Scientist: The target is a DUF6471 domain-containing protein from Phenylobacterium: MADAQTTEQVRGLLKAALAERRIDYRELASLLGRMGTPFSEAQVAERIDHGEITGAFFTLCCEAIGAPIIHLDF

The starting binder is a nanobody: QVQLVESGGGLVQAGGSLRLSCAASGSIFQLFISGWYRQAPGKQRELVAAINPEGRIKYADSVKGRFTLSRDNAKNTVYLQMNSLKPEDTAVYYCNVAIWRNYWGQGTQVTVSS

Where do they meet?

Colleague: The target offers a helical surface, including Thr6, Gln9, Leu13, Ala17, Glu20, Phe58 and Cys62, and a loop running from Ala67 to Phe74. Numbering is sequential along each chain, not an antibody scheme. All structures and binding changes here are computed, with nothing measured at the bench.

Scientist: What does I57T/W100F do to the binder?

Colleague: Ile57 grazes the target's Phe74, while Trp100 in CDR3 lies against its Leu13, Ala17, Phe58, Cys62 and Ala67. Predicted affinity decreases sharply, leaving no reliable pose. Phenylalanine may underfill that hydrophobic pocket, though threonine could also contribute.

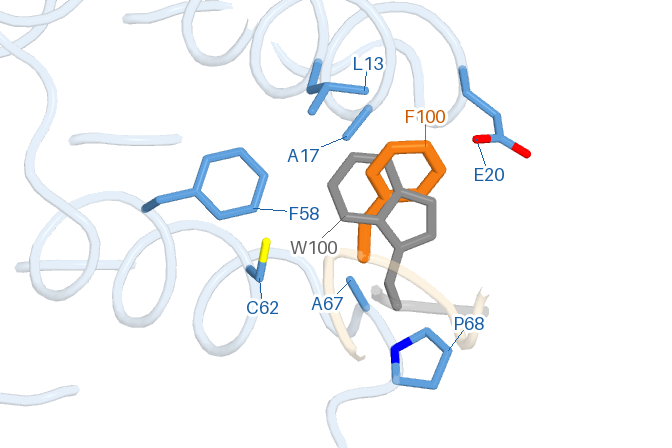
W100F near Leu13, Ala17 and Phe58, with the old side chain gray, the new one orange and target residues blue. Throughout, dashed lines are the polar contacts of just the one model drawn; the description keeps to bonds found in a majority of the models.

Scientist: And S27I/R56Y?

Colleague: Ser27 brushes the target's Gln5, Thr6 and Gln9, and Arg56 rests on its Phe74. There is a large decrease in predicted affinity, and the placement becomes uncertain. Branching at 27 or a ring at 56 may fit poorly.

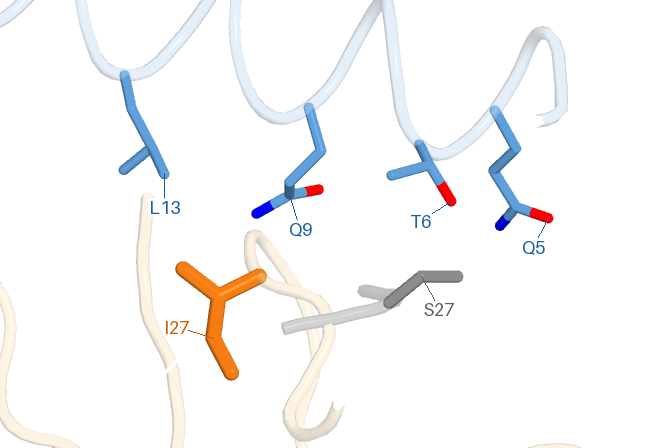
S27I overlaid on the parent pose, beside Gln5, Thr6 and Gln9.

Scientist: How about K58Y/I99M?

Colleague: Lys58 hydrogen-bonds to the target's Asp73 backbone and leans on Phe74. Ile99 contacts the target's Leu13 and Phe58 and shares a backbone hydrogen bond with its Ile70. Predicted affinity decreases steeply, with no dependable complex. Losing lysine's reach or isoleucine's shape could be responsible.

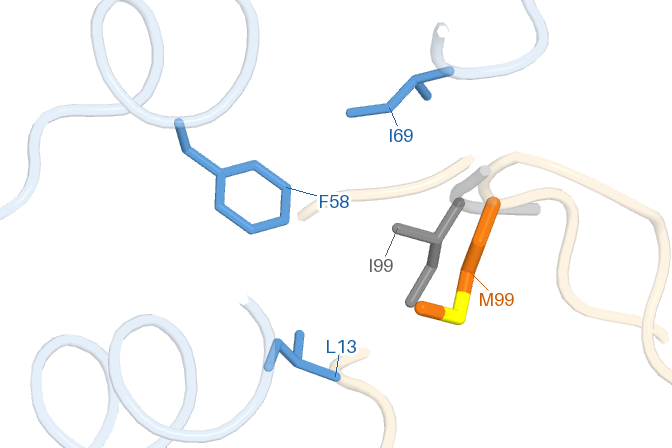
I99M beside Leu13, Phe58 and Ile69.

Scientist: What about I51F/I99V?

Colleague: Ile51 only skims the target's Phe74, and Ile99 sits as described. Predicted affinity decreases. Phe51 remains peripheral, and Val99 keeps Phe58 and the backbone bond but loses Leu13, plausibly because it is a carbon shorter. The binder's Asn52 gains a hydrogen bond to Phe74's backbone, but Ile33 and Ala50 leave that residue, and Lys58 loses its bond to Asp73.

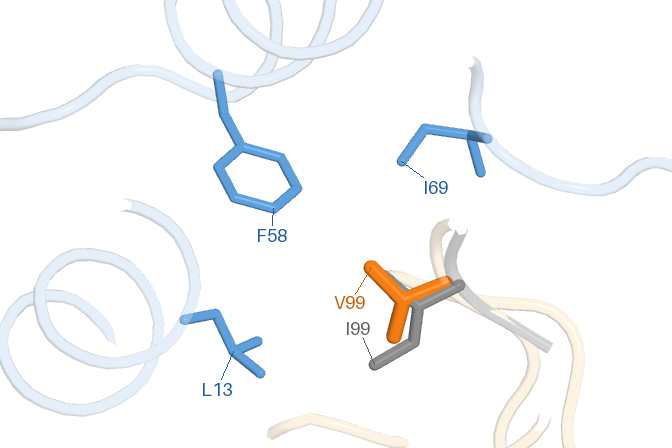
I99V with Leu13, Phe58 and Ile69.

Scientist: Suppose we take F32V/W100I?

Colleague: Phe32 in CDR1 covers the target's Leu13 and Phe58, which Trp100 also touches. Predicted affinity decreases greatly, and no convincing pose emerges. Removing both rings probably leaves that hydrophobic patch poorly covered.

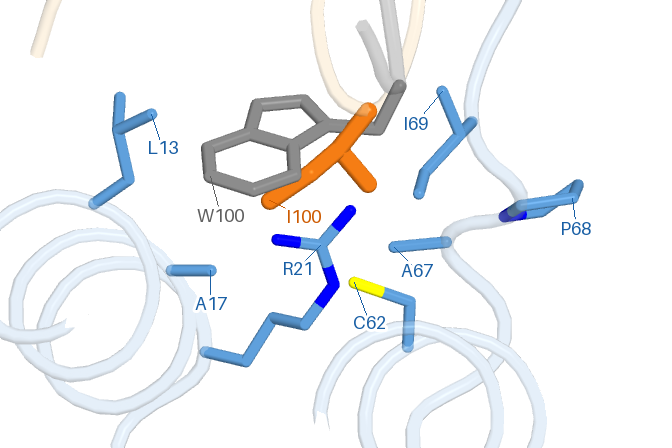
W100I near Leu13, Ala17, Cys62 and Ala67.

Scientist: What happens with I99L/R101F?

Colleague: Ile99 meets the target's Leu13 and Phe58, and Arg101 forms a salt bridge with its Glu20. The variant shows a steep decrease in predicted affinity and an uncertain position. Phenylalanine cannot pair with a charge, and leucine branches differently from isoleucine; either could matter.

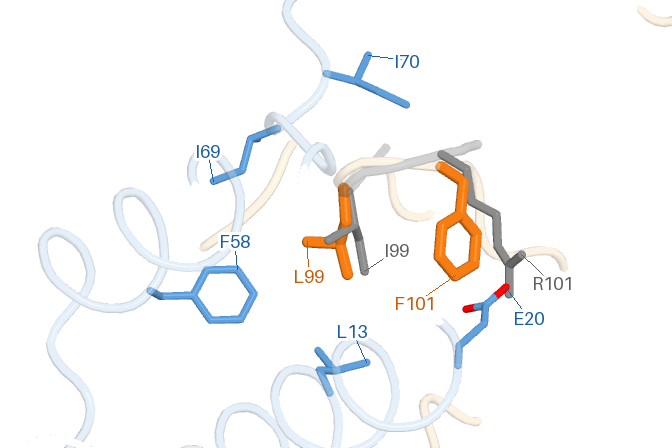
I99L/R101F with Leu13, Glu20 and Phe58.

Scientist: And I51F/R101M?

Colleague: These replace Ile51, at the edge of the target's Phe74, and Arg101, partner to its Glu20. Predicted affinity decreases heavily, without a trustworthy pose. Phe51 still allows a pose alongside Val99, so I suspect the missing positive charge.

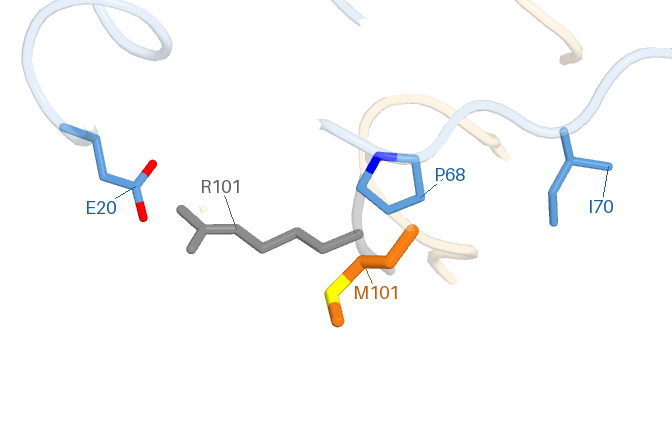
R101M near Glu20, Pro68 and Ile70.

Scientist: What does F32W/W100Y give?

Colleague: Phe32 and Trp100 share the target's Leu13 and Phe58, with Trp100 extending to Ala17, Cys62 and Ala67. Predicted affinity increases, and this becomes the parent sequence. Both new rings keep their predecessors' contacts except Leu13, and the binder's Ser25 backbone gains a hydrogen bond to the target's Gln9. Enlarging one ring while shrinking the other may improve their joint fit, though the contacts don't settle it.

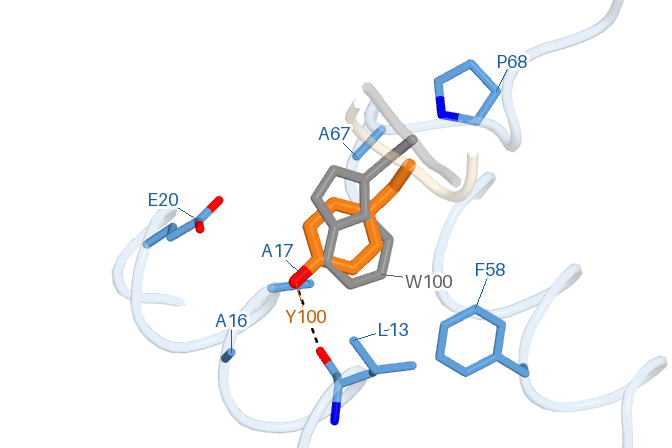
W100Y among Leu13, Ala17, Phe58 and Ala67.

Scientist: From that parent, what about N102Q/Y103R?

Colleague: Asn102 lightly touches the target's Ile70, and Tyr103 lies on its Leu13. Predicted affinity decreases sharply, and the binding geometry is unresolved. Charged arginine is probably a poor substitute for a ring against leucine, although glutamine's part is unknown.

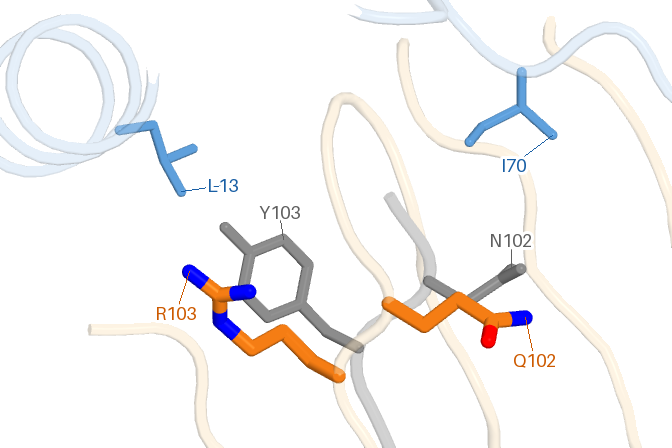
N102Q/Y103R beside Leu13 and Ile70.

Scientist: How does I28K/I33F fare?

Colleague: Ile28 rests against the target's Gln9, and Ile33 against its His71, Leu72 and Phe74. The decrease in predicted affinity is large, with no credible pose. A ring might crowd the target's loop, or lysine might pack less well.

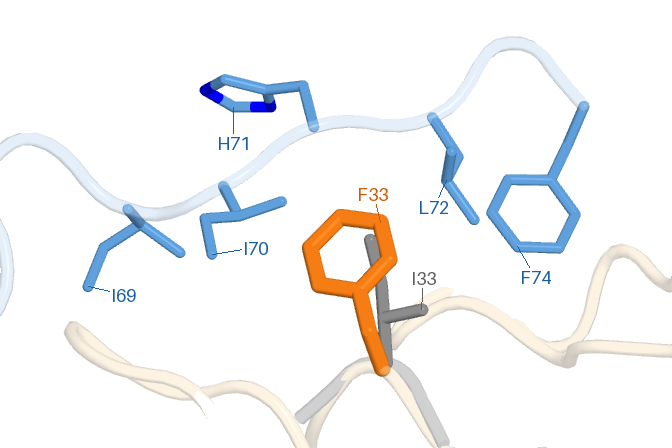
I33F overlaid on the parent pose, near His71, Leu72 and Phe74.

Scientist: And I51L/I99F?

Colleague: Ile51 is marginal to the target's Phe74, whereas Ile99 holds its Leu13, Phe58 and Ile70. Predicted affinity decreases greatly, and the binder has no clear placement. With methionine, valine and leucine also appearing in losing variants, position 99 seems to need isoleucine's shape beyond mere hydrophobicity.

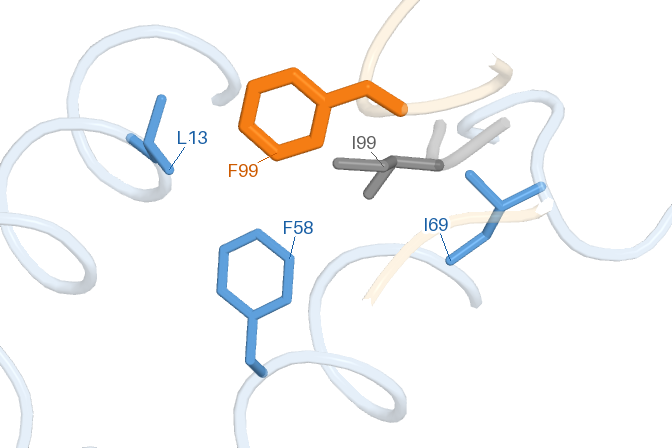
I99F against Leu13, Phe58 and Ile69.

Scientist: What about L31N/Y100V?

Colleague: Leu31 grazes the target's Thr6 and Val10, while Tyr100 contacts its Ala17, Phe58, Cys62 and Ala67. Predicted affinity decreases steeply, leaving the pose in doubt. Valine is likely too short to span that pocket, and asparagine may add a cost.

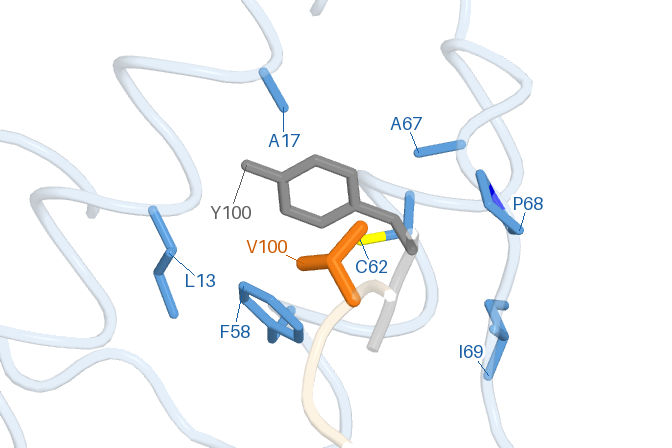
Y100V near Ala17, Phe58, Cys62 and Ala67.

Scientist: And I33L/Y100L?

Colleague: Ile33 lines the target's terminal loop, and Tyr100 occupies that same pocket. A large decrease in predicted affinity follows, with no dependable pose. Leucine lacks tyrosine's flat ring and polar tip, and may also sit differently at 33.

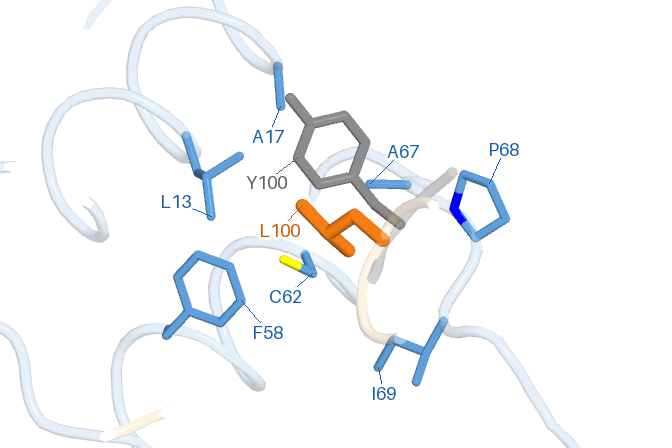
Y100L with Ala17, Phe58, Cys62 and Ala67.

Scientist: What comes of I51V/K58P?

Colleague: Ile51 skims the target's Phe74, while Lys58 lies on it and bonds to the Asp73 backbone. Predicted affinity decreases sharply, and no reliable complex forms. Proline cannot donate a hydrogen bond and may distort the binder's strand, making it the likelier cause.

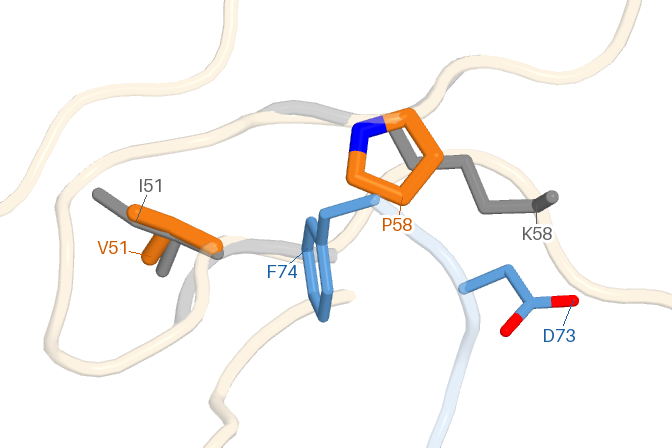
I51V/K58P overlaid on the parent pose, beside Asp73 and Phe74.

Scientist: How about S27G/R56A?

Colleague: In the current parent, Ser27 touches and hydrogen-bonds to the target's Thr6, and Arg56 rests on its Phe74. Predicted affinity increases, so both changes join the parent sequence. Gly27 bonds to Thr6 through its backbone, Ala56 still meets Phe74, and the binder's Lys58 gains contact with the target's Leu72. Given the S27I/R56Y result, small residues may permit a closer approach, though neither change is isolated.

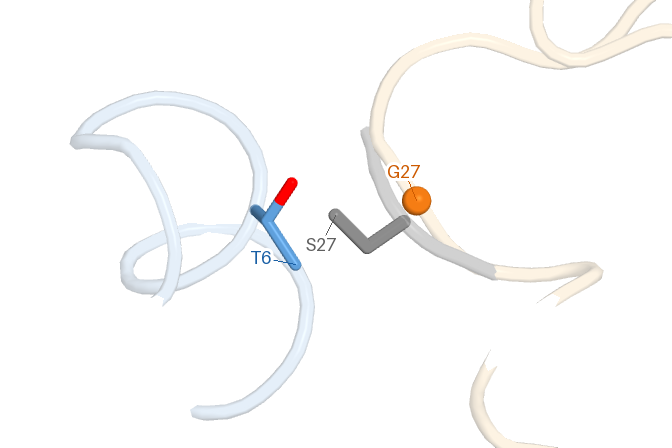
S27G beside Thr6.

Scientist: And N52D/Y100G?

Colleague: Asn52 sits against the target's Phe74. Tyr100, besides filling its pocket, now touches the target's Leu13 and hydrogen-bonds to its backbone. Predicted affinity decreases greatly, with no convincing pose. Glycine presumably empties the pocket, and aspartate adds negative charge near the target's acidic end.

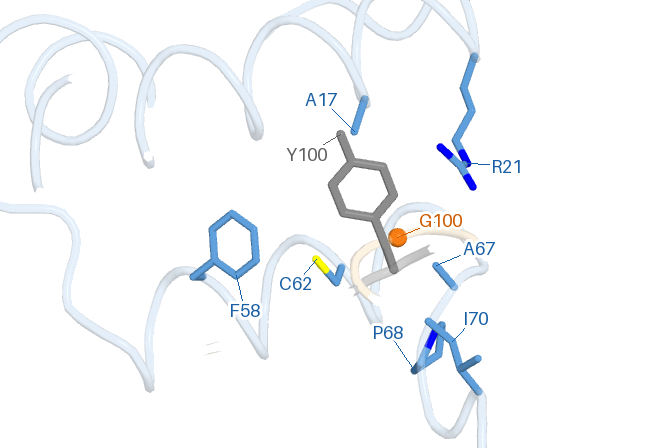
Y100G near Ala17, Phe58, Cys62 and Ala67.

Scientist: What does G26S/F29L do?

Colleague: Gly26 brushes the target's Gln5, Thr6 and Gln9, and Phe29 makes no lasting target contact. Predicted affinity increases, and both changes are kept. Ser26 nestles against all three and hydrogen-bonds to Gln9, while Leu29 stays off the interface. The binder's Ser25 trades its bonds to Gln9 for a backbone bond to Gln5, Trp32 regains Leu13, and Lys58 releases Leu72. Serine's hydroxyl plausibly suits this polar patch, though leucine could help by reshaping CDR1.

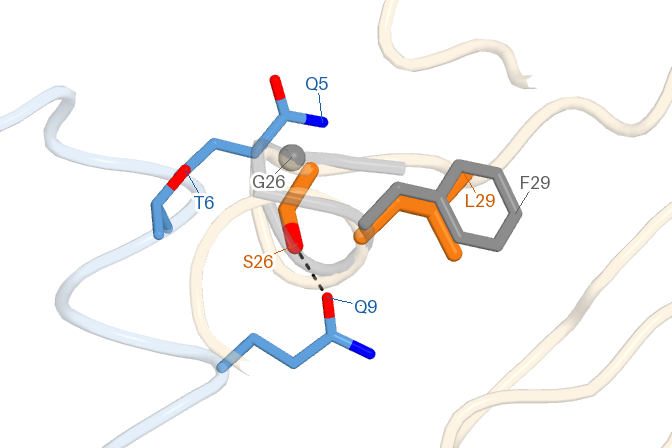
G26S/F29L with Gln5, Thr6 and Gln9.

Scientist: Which design is best overall?

Colleague: That last variant, carrying G26S/S27G/F29L/F32W/R56A/W100Y. Its modelled interface is confident, and its predicted affinity is far above the start's. Its sequence is: QVQLVESGGGLVQAGGSLRLSCAASSGILQLWISGWYRQAPGKQRELVAAINPEGAIKYADSVKGRFTLSRDNAKNTVYLQMNSLKPEDTAVYYCNVAIYRNYWGQGTQVTVSS

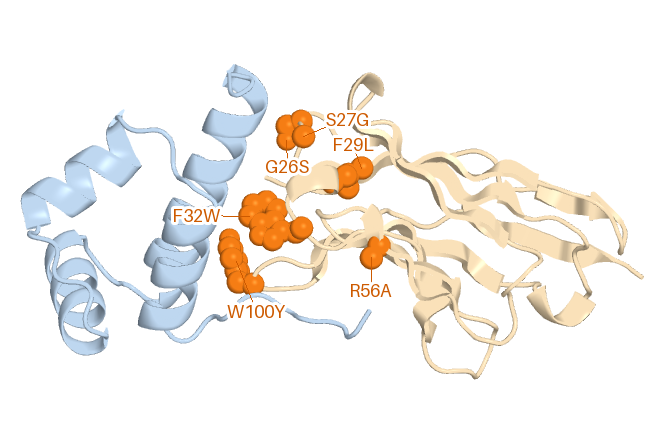
The final complex, with the target pale blue, the binder pale orange and changed side chains as orange spheres.

Scientist: So what does this target want from a binder?

Colleague: The predictions favor Trp32, Ile99, Tyr100 and Tyr103 over the hydrophobic patch around the target's Leu13 and Phe58. Position 100 seems to need a large ring with a hydrogen-bond donor, and 99 isoleucine's shape, with its backbone paired to the target's Ile70. Arg101 supplies a positive charge for the target's Glu20. The target's terminal loop is held by Ile33, Ala50, Asn52, a small Ala56 and Lys58, while small Ser26 and Gly27 hydrogen-bond to its first helix.

They disfavor aliphatic residues or glycine at 100, replacing Ile33 or Ile99, losing the charge at 58 or 101, and the bulky pairing of Ile27 with Tyr56. Because every variant carries two changes, these single-position preferences remain inferences.